Client: How does a binder grip a surface where acidic loops border strands of mixed greasy and charged side chains? That is the problem at this site on a YbjN domain-containing protein from Planctomycetota.

The target: MAMTFAELVGRIAEIGCDFRASREHNEVVVAVPTTHYIDPHDNEKSLLLHVMLQEEGRMLRICVPEVYAIGEFEHRGAMCEAMLAANWRVRVASYILDESDGEVRVVSDTPLEDGVATSKQLSRTLTLVAWTVDQFDPVIREAGKSGTIDFKAIDEQVRSEAPGPRRRKSRSKRERRELADLIKAAGGVEGLRKLLEDNNL

The starting nanobody, numbered sequentially rather than by an antibody scheme: QVQLVESGGGLVQPGGSLRLSCVDSRSTSRIYWMNWYRQAPGKERELVAALNLFGNTNYADSVKGRFTISRDNAKNTVYLQMRDLKPEDTAVYYCNLWRKSDFNDDPWGQGTQVTVSS

A model of the two together, with the target as the first chain:
């Protein structure tokens, strides 16, 4: 019995992080602050992690899109090597390159099959994905700019503790009511899963 | 404050085409979902097309194959290309953009009217 979207939403809500769930878009997004990485699209020290169930709930994907546009860097080969070196040092997260347009993503794909991810597994994976992007950014960016790959700096950064997901300050009155109504109408995580399944959603 | 400006609507004959545009001139926050909704008189607002950062699209069944959502490389302008328009496409069309900085902040613009009649 595969994980449902309703179960995913309930498990992420248990974490207490800042998130937005959407059945229409079939995803949950989570905001995580960063120490080093600056999102080039808004100059903000934060990441947006996209959490998706694929293959009818048999695959869990956590993804940070557009981490880098590799074509903006002079030393693309060194940058790719630095990203592979980062991949060697982490579990559950990987840098990947779309060579057709130069987009670099960081992804974590977890087969669930007939199982489910727990809130602790989700929290740990979200933290590790965000930590990977944040901690390796200085070394990877420098490799792209100068062609110099500092493997000792990569090893030192592996020891650093990752930031957690962004805490939500408050939700609007409407949003709080909508979220509460969704969870309440479904009878919690299991009730929400059944509701979504019964309506082919 | 976010201020959205939709444009490109108008009166068109059945089978015609229109291209809607949506510009957000006030926000620097990253947009991760770009949505077009429509609302006909006396009906609920409905999702027509959506596009995310991965290139994934979602279309209402009634517009599949006729409408195309897209964005420019600057990612500040969202388009809805509408082809083979039908009288049932008559509605006010609204752009709705979801932003990273505040998940509670998804305001609506004033919309742009599309009228399809012979």
């Amino acid at each position: 019995m595969a994980m449902t979207f309703a179960e995913l939403v309930g498990r992420i809500a248990e974490i207490g992080c800042d998130f937005r769930a959407s059945r229409e878009h079939n995803e949950v997004v989570v905001a995580v602050p960063t120490t080093h990485y600056i999102d080039p699209h808004d100059n903000e020290k934060s990441l947006l992690l996209h959490v998706m169930l694929q293959e009818e709930g048999r695959m869990l994907r956590i993804c940070v899109p557009e981490v880098y546009a590799i074509g903006e860097f002079e030393h693309r080969g060194a940058m790719c090597e630095a990203m592979l070196a980062a991949n060697w040092r982490v579990r559950v997260a990987s840098y990947i390159l779309d060579e057709s347009d130069g987009e670099v993503r960081v992804v974590s794909d977890t087969p669930l099959e007939d199982g489910v991810a727990t809130s602790k597994q989700l929290s740990r994976t979200l933290t590790l994905v965000a930590w990977t992007v944040d901690q390796f950014d200085p070394v990877i960016r420098e490799a792209g700019k100068s062609g110099t790959i500092d493997f000792k700096a990569i090893d030192e950064q592996v020891r650093s503790e990752a930031p957690g997901p962004r805490r939500r300050k408050s939700r609007s009155k409407r949003e709080r009511r909508e979220l509460a109504d969704l969870i309440k109408a479904a009878g919690g995580v299991e009730g929400l899963r059944k509701l979504l399944e019964d309506n082919n959603l | 404050q976010v201020q959205l400006v939709e444009s490109g609507g108008g009166l068109v004959q059945p089978g015609g085409s229109l291209r809607l545009s949506c510009v957000d001139s006030r926000s620097t926050s990253r947009i991760y979902w770009m949505n077009w909704y429509r609302q006909a008189p006396g009906k609920e607002r409905e999702l027509v097309a959506a596009l995310n950062l991965f290139g994934n699209t979602n279309y209402a069944d009634s517009v599949k194959g006729r409408f195309t959502i897209s964005r420019d490389n600057a990612k500040n302008t969202v388009y809805l290309q509408m082809r083979d328009l039908k009288p049932e496409d008559t509605a006010v069309y609204y752009c709705n953009l979801w932003r990273k900085s505040d998940f509670n902040d998804d305001p609506w613009g004033q919309g742009t009217q599309v009228t399809v009649s012979s």

Consultant: It has to satisfy charges and cover nonpolar patches together. The target's loops carry Asp39, Asp42 and Glu66, while its strands expose Arg20, Val29, Leu48 and Met52. All the structures and outcomes here are computed, and none is measured.

Client: Each trial is compared with the parent, the best design so far. I'm thinking about F103I in CDR3. Worth it?

Consultant: Not for binding; no change is expected. The binder's Phe103 lies across target Asp18, Phe19, Arg20, Val29, Ala31 and Leu48. Isoleucine reaches only Arg20, Val29 and Ala31 but keeps the backbone hydrogen bond to Arg20, so a smaller hydrophobe seems adequate. The parent stays.

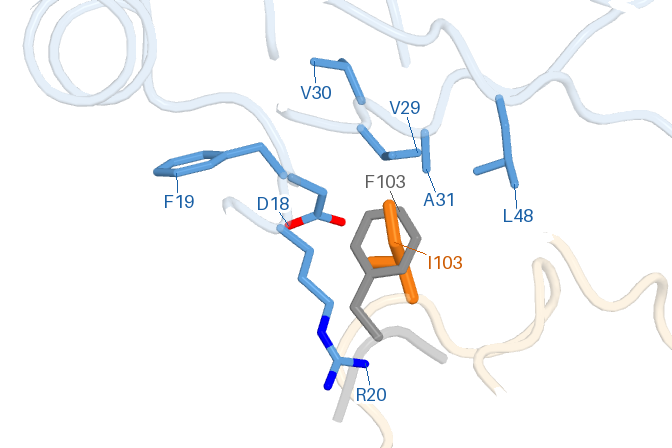
F103I by target Arg20, Val29 and Ala31, with the old side chain gray, the new one orange and target residues blue. The close-ups each come from a single predicted structure, whose polar contacts are dashed; the description keeps to bonds found in a majority of the models.

Client: Would S29I/A50S tighten or loosen the grip?

Consultant: Neither, the model suggests. In CDR1, Ser29 grazes target Asp42, and isoleucine merely grazes His41 instead. In CDR2, Ser50 improves on alanine's faint touch, packing against target His25 and hydrogen bonding to the Glu24 backbone. But the binder shifts, and its Arg30 loses target Asp39 and Asp42, perhaps cancelling the gain. Neither change is kept.

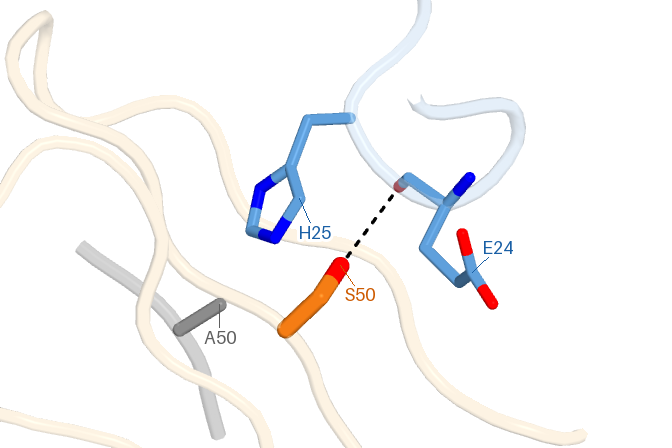
A50S beside target Glu24 and His25.

Client: Is T28E harmful or helpful?

Consultant: Neither, by prediction. This CDR1 threonine only brushes target His41 and Asp42, and glutamate only brushes Asp42, probably too loosely for the like charges to matter. Thr28 stays.

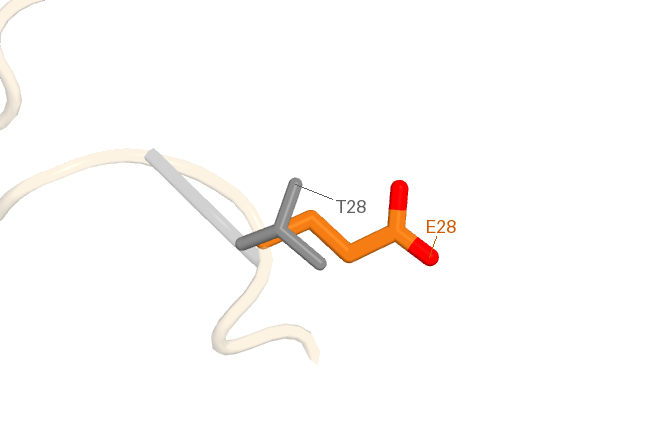
T28E, with no target residue close enough to draw.

Client: Help me understand the effect of F103R on recognition.

Consultant: Predicted recognition suffers badly, and no reliable pose emerges. Arginine would replace a ring resting on target Val29, Ala31 and Leu48 with a positive charge near Arg20, a likely mismatch.

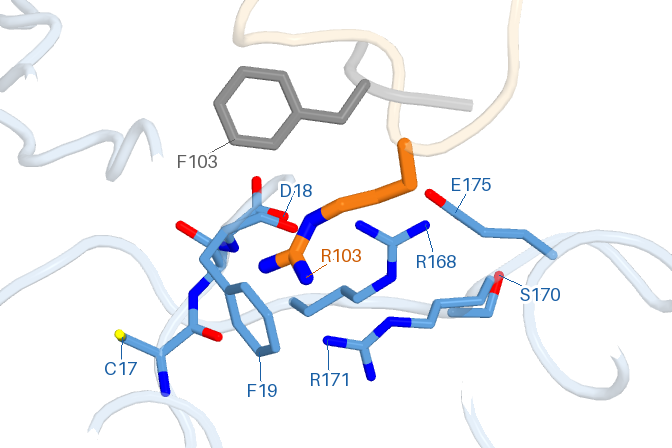
F103R laid onto the parent's pose, near target Asp18 and Phe19.

Client: Does F54Y/K100Q compromise recognition?

Consultant: Yes, severely in the model, which cannot place the binder with confidence. Phe54 in CDR2 sits against target His50, Met52, Cys63, Pro65 and Arg105, and tyrosine adds a hydroxyl there. Glutamine removes the charge with which Lys100 in CDR3 pairs with target Asp39 and Asp42. Either change could be responsible.

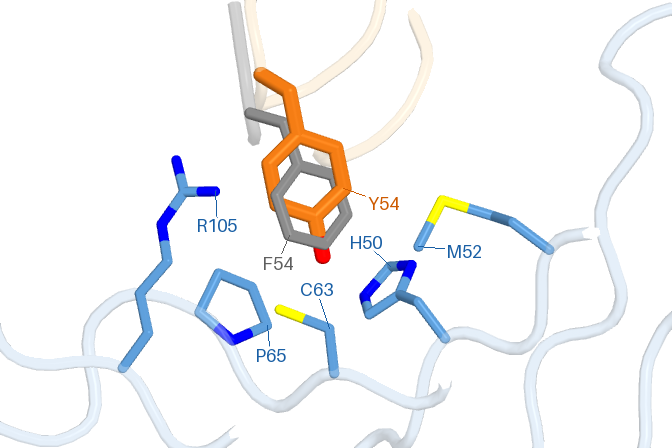
F54Y among target His50, Met52, Cys63, Pro65 and Arg105.

Client: And K100G, is that worth it?

Consultant: Probably not; binding is predicted to fall steeply, with no dependable pose. Besides its salt bridges, Lys100 hydrogen bonds to target Ser46 and lies along Leu48. Glycine gives up that side chain and may loosen the loop. Both replacements remove the charge, which suggests this acidic patch needs it.

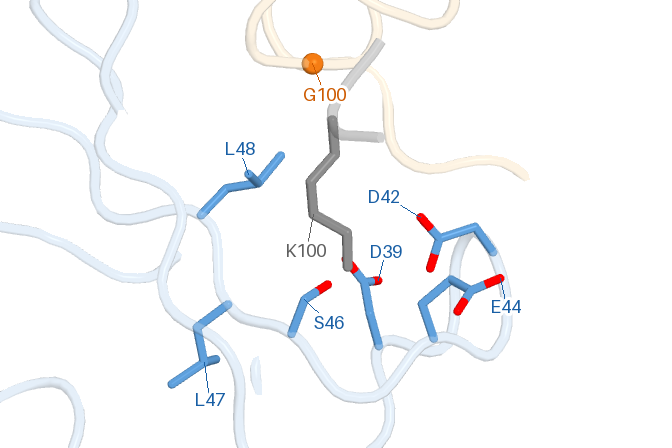
K100G near target Asp39, Asp42, Ser46 and Leu48.

Client: Would W98Q/D106E tighten or loosen the grip?

Consultant: Loosen it greatly, the prediction says, leaving the pose uncertain. Both are in CDR3. Trp98 covers target Arg20, Ser22 and His25, while Asp106 forms salt bridges with target Arg20 and Arg174. Glutamate keeps the charge, so losing the broad ring is the likelier cause, though neither change is isolated.

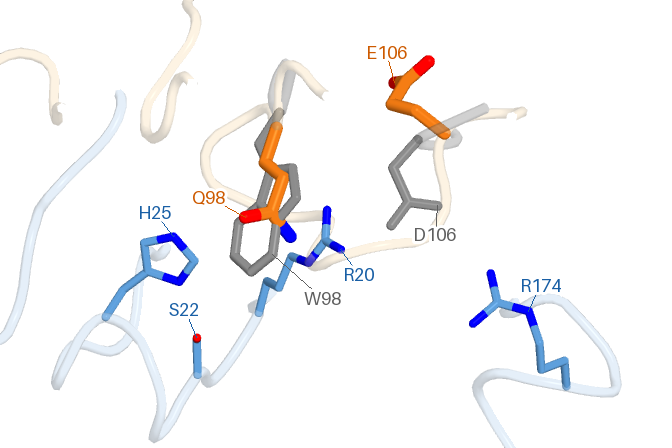
W98Q/D106E laid onto the parent's pose, by target Arg20, Ser22, His25 and Arg174.

Client: Is S29A harmful or helpful?

Consultant: Harmful, apparently: predicted binding drops and the pose becomes unreliable. Ser29 hardly meets target Asp42, and isoleucine was tolerated here alongside A50S, so the contacts don't explain it.

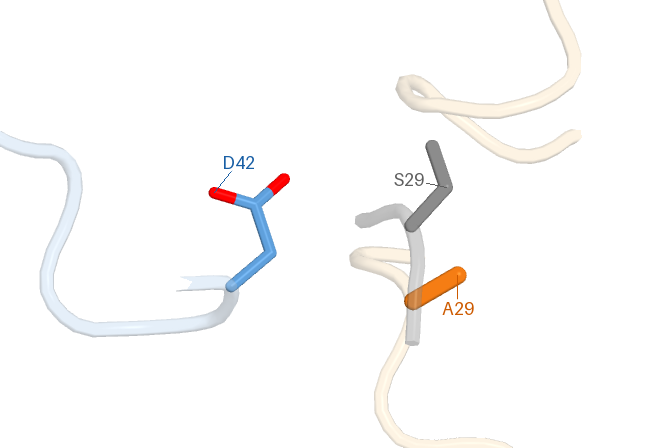
S29A near target Asp42.

Client: What does S29T/F103H do to recognition?

Consultant: It is expected to suffer greatly, and no convincing complex forms. Threonine adds a methyl group near target Asp42, and histidine brings a more polar ring to the patch around Val29 and Leu48. That polarity may be unwelcome, but position 29 has also proved sensitive. The starting design is still the parent.

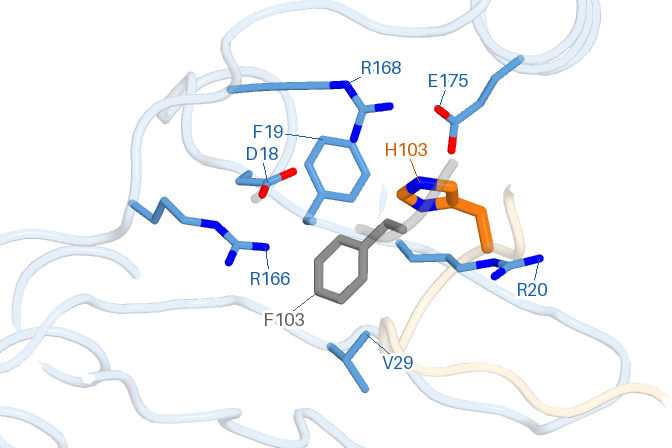
F103H laid onto the parent's pose, near target Asp18, Phe19, Arg20 and Val29.

Client: Does L53F compromise recognition?

Consultant: Yes, heavily by prediction, with no trustworthy pose. Leu53 in CDR2 rests on target Pro65. A larger, wholly nonpolar ring might sit poorly beside the neighbouring Glu66, having nothing to offer its charge.

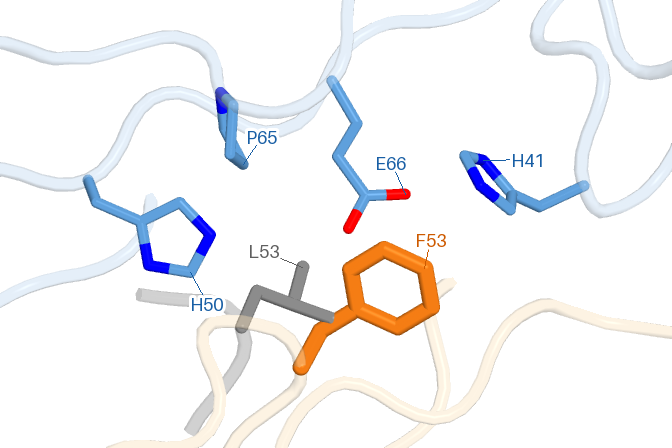
L53F near target Pro65 and Glu66.

Client: I'm thinking about D105S. Worth it?

Consultant: Probably, yes. A large gain in binding is predicted. Asp105 in CDR3 has no lasting target contact, whereas Ser105 makes a backbone hydrogen bond to target Arg20. The pose shifts: binder Trp33 gains target Arg20 and Ser22, while binder Arg30 leaves Asp42 and settles against Glu66. Shedding a negative charge may let the binder seat better on this acidic target. This becomes the parent.

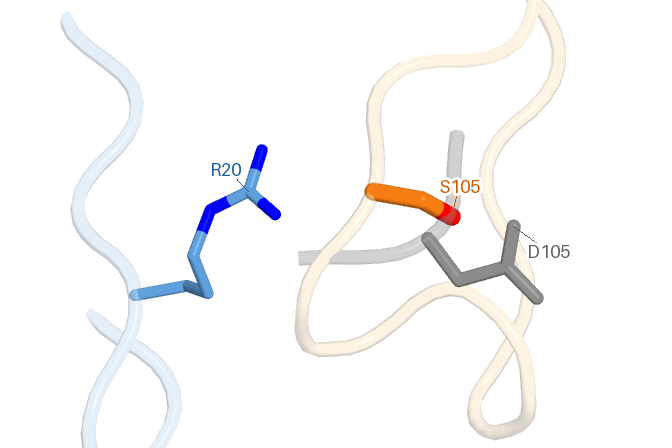
D105S beside target Arg20.

Client: Would F103Y tighten or loosen that grip?

Consultant: Loosen it sharply in the model, with no secure pose. Phe103 still lies against target Asp18, Phe19, Arg20, Ala31 and Leu48. Tyrosine adds only a hydroxyl, which may be hard to accommodate as this parent sits.

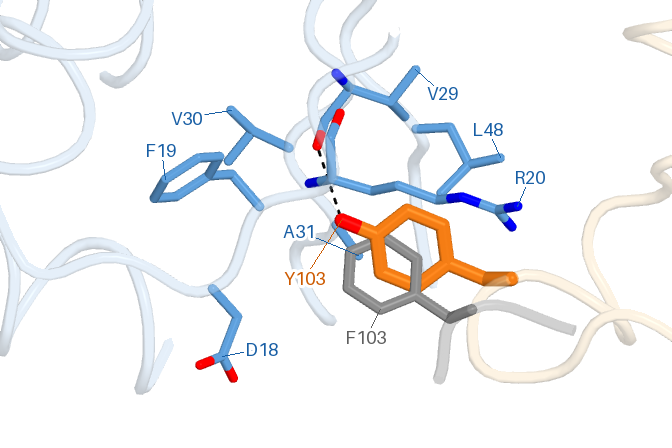
F103Y by target Asp18, Phe19, Arg20, Ala31 and Leu48.

Client: Is L53Y harmful or helpful?

Consultant: Neither, as far as predicted binding goes. Tyrosine keeps leucine's contact with target Pro65, adds packing on Glu66, and hydrogen bonds to target Glu66 and Glu103. The hydroxyl may make a ring acceptable where phenylalanine was not, although the parents differ. Leu53 stays.

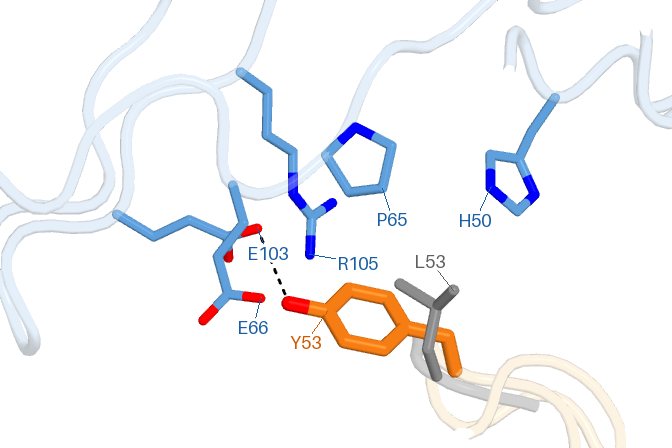
L53Y with target Pro65, Glu66 and Glu103.

Client: How does L51V affect recognition?

Consultant: Computed recognition suffers greatly, and the binder finds no settled position. Leu51 in CDR2 scarcely reaches target His25, so the contacts offer no explanation. It may support the loop from within.

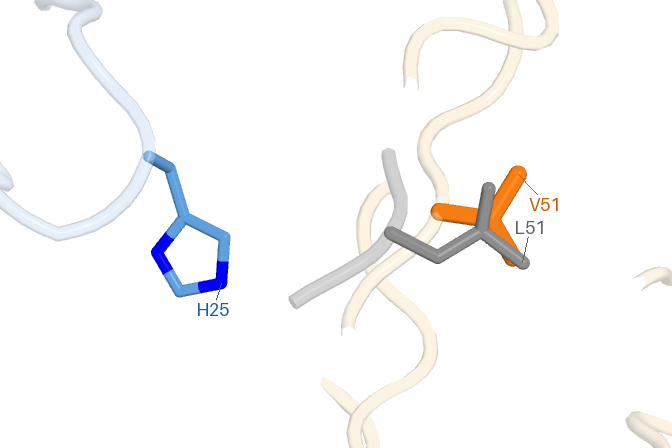
L51V near target His25.

Client: Does F54W/F103Y compromise recognition?

Consultant: No, predicted recognition is about the same. Trp54 keeps phenylalanine's contacts and adds a hydrogen bond to target Glu27. Tyr103 keeps its predecessor's too, and hydrogen bonds to the backbone of target Asp18, Phe19 and Ala31. Since F103Y alone fared so poorly, Trp54 appears to compensate, perhaps by adjusting how the binder sits. The pair is not kept.

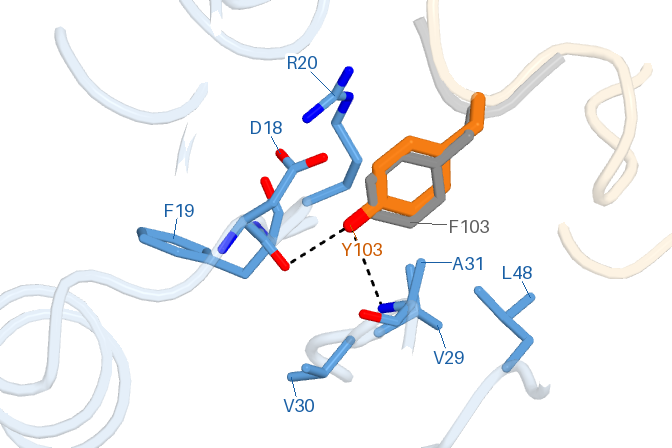
F103Y by target Asp18, Phe19 and Ala31, with the old binder laid onto the new pose.

Client: Is M34R/F54N worth it?

Consultant: Probably not; binding is predicted to fall. Position 34 in CDR1 only skims target His25, as methionine or arginine. Asn54 hydrogen bonds to target Arg105 but gives up the ring's packing on His50, Met52, Cys63 and Pro65. That lost cover is a plausible cause, though Arg34 may contribute.

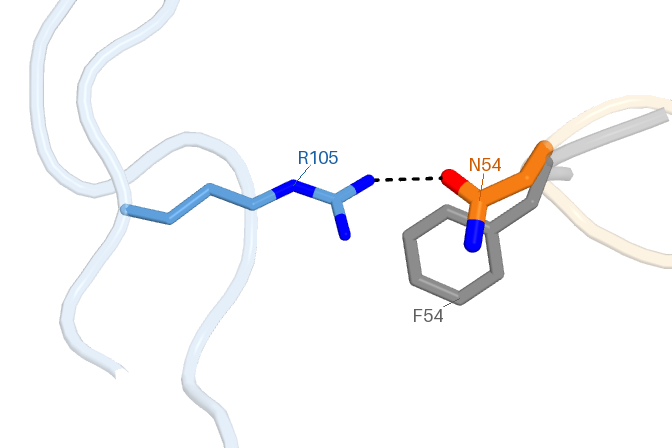
F54N by target Arg105, with the old binder laid onto the new pose.

Client: Would L53Y/F54W tighten or loosen the grip?

Consultant: Tighten it, by prediction. Tyr53 again adds hydrogen bonds to target Glu66 and Glu103, while Trp54 covers the Met52 patch and bonds to Glu27. Binder Met34, Ala50 and Asn52 gain contacts with target His25, although binder Ser105 loses its bond to Arg20. L53Y alone made no difference, so the gain seems to need Trp54, by itself or in partnership. Both enter the parent.

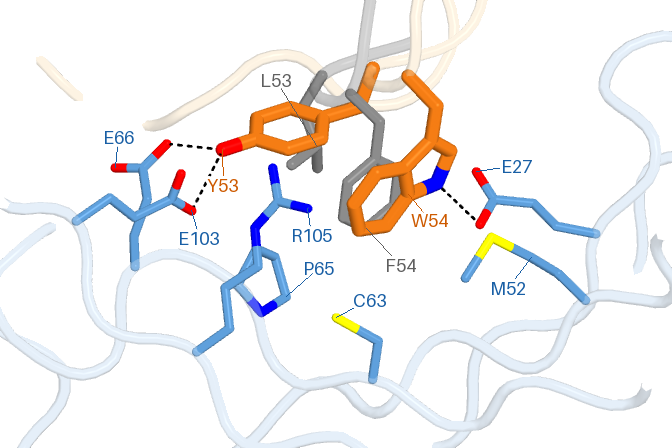
L53Y/F54W among target Glu27, Met52, Pro65, Glu66 and Glu103.

Client: Is R30S harmful or helpful?

Consultant: Helpful, apparently; predicted binding improves. Arg30 in CDR1 now touches only target Glu66, through packing and a salt bridge, and serine substitutes a hydrogen bond. Binder Ser29 settles onto target His41, and binder Lys100 packs against target Asp39 and Leu47. A shorter side chain may let the loops nestle closer. The change is kept.

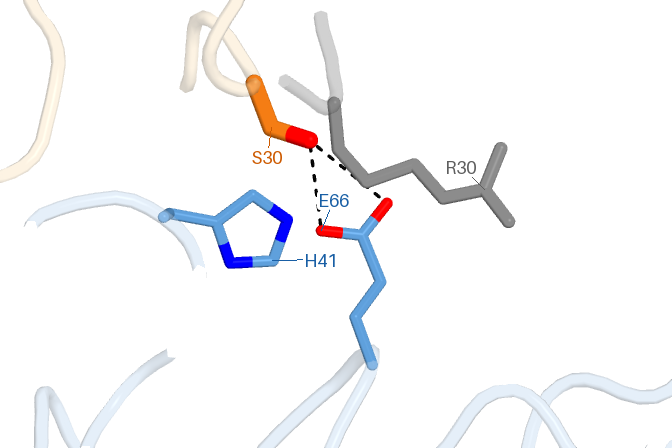
R30S near target His41 and Glu66.

Client: Which design comes out best overall?

Consultant: The one carrying R30S/L53Y/F54W/D105S, with a confidently modelled interface and predicted binding far better than at the start.

Its sequence: QVQLVESGGGLVQPGGSLRLSCVDSRSTSSIYWMNWYRQAPGKERELVAALNYWGNTNYADSVKGRFTISRDNAKNTVYLQMRDLKPEDTAVYYCNLWRKSDFNSDPWGQGTQVTVSS

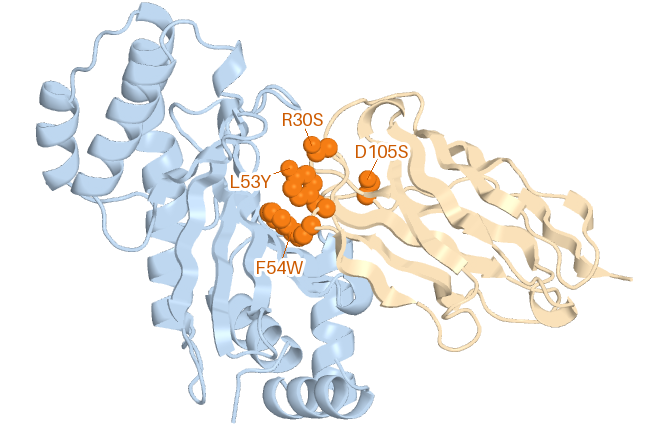
The final complex, with the target pale blue, the binder pale orange and the side chains that differ from the start as orange spheres.

Client: So what does this target want from a binder?

Consultant: The predictions favor lysine at binder position 100, facing target Asp39 and Asp42, and phenylalanine at 103 on the strands around Arg20. Isoleucine serves there in the starting design, and tyrosine only alongside Trp54. They favor a large aromatic at 54 over target Met52 and Pro65, best as tryptophan paired with Tyr53, whose hydroxyl reaches the nearby glutamates. Small polar serines suit 105 and, with that pair in place, 30. Binder Trp33 and Trp98 supply further broad packing and are best retained.

They argue against removing the charge at 100, putting arginine at 103 or phenylalanine at 53, and trimming Leu51 or Ser29 just because they make little contact. Extra hydrogen bonds alone do not reliably improve predicted binding.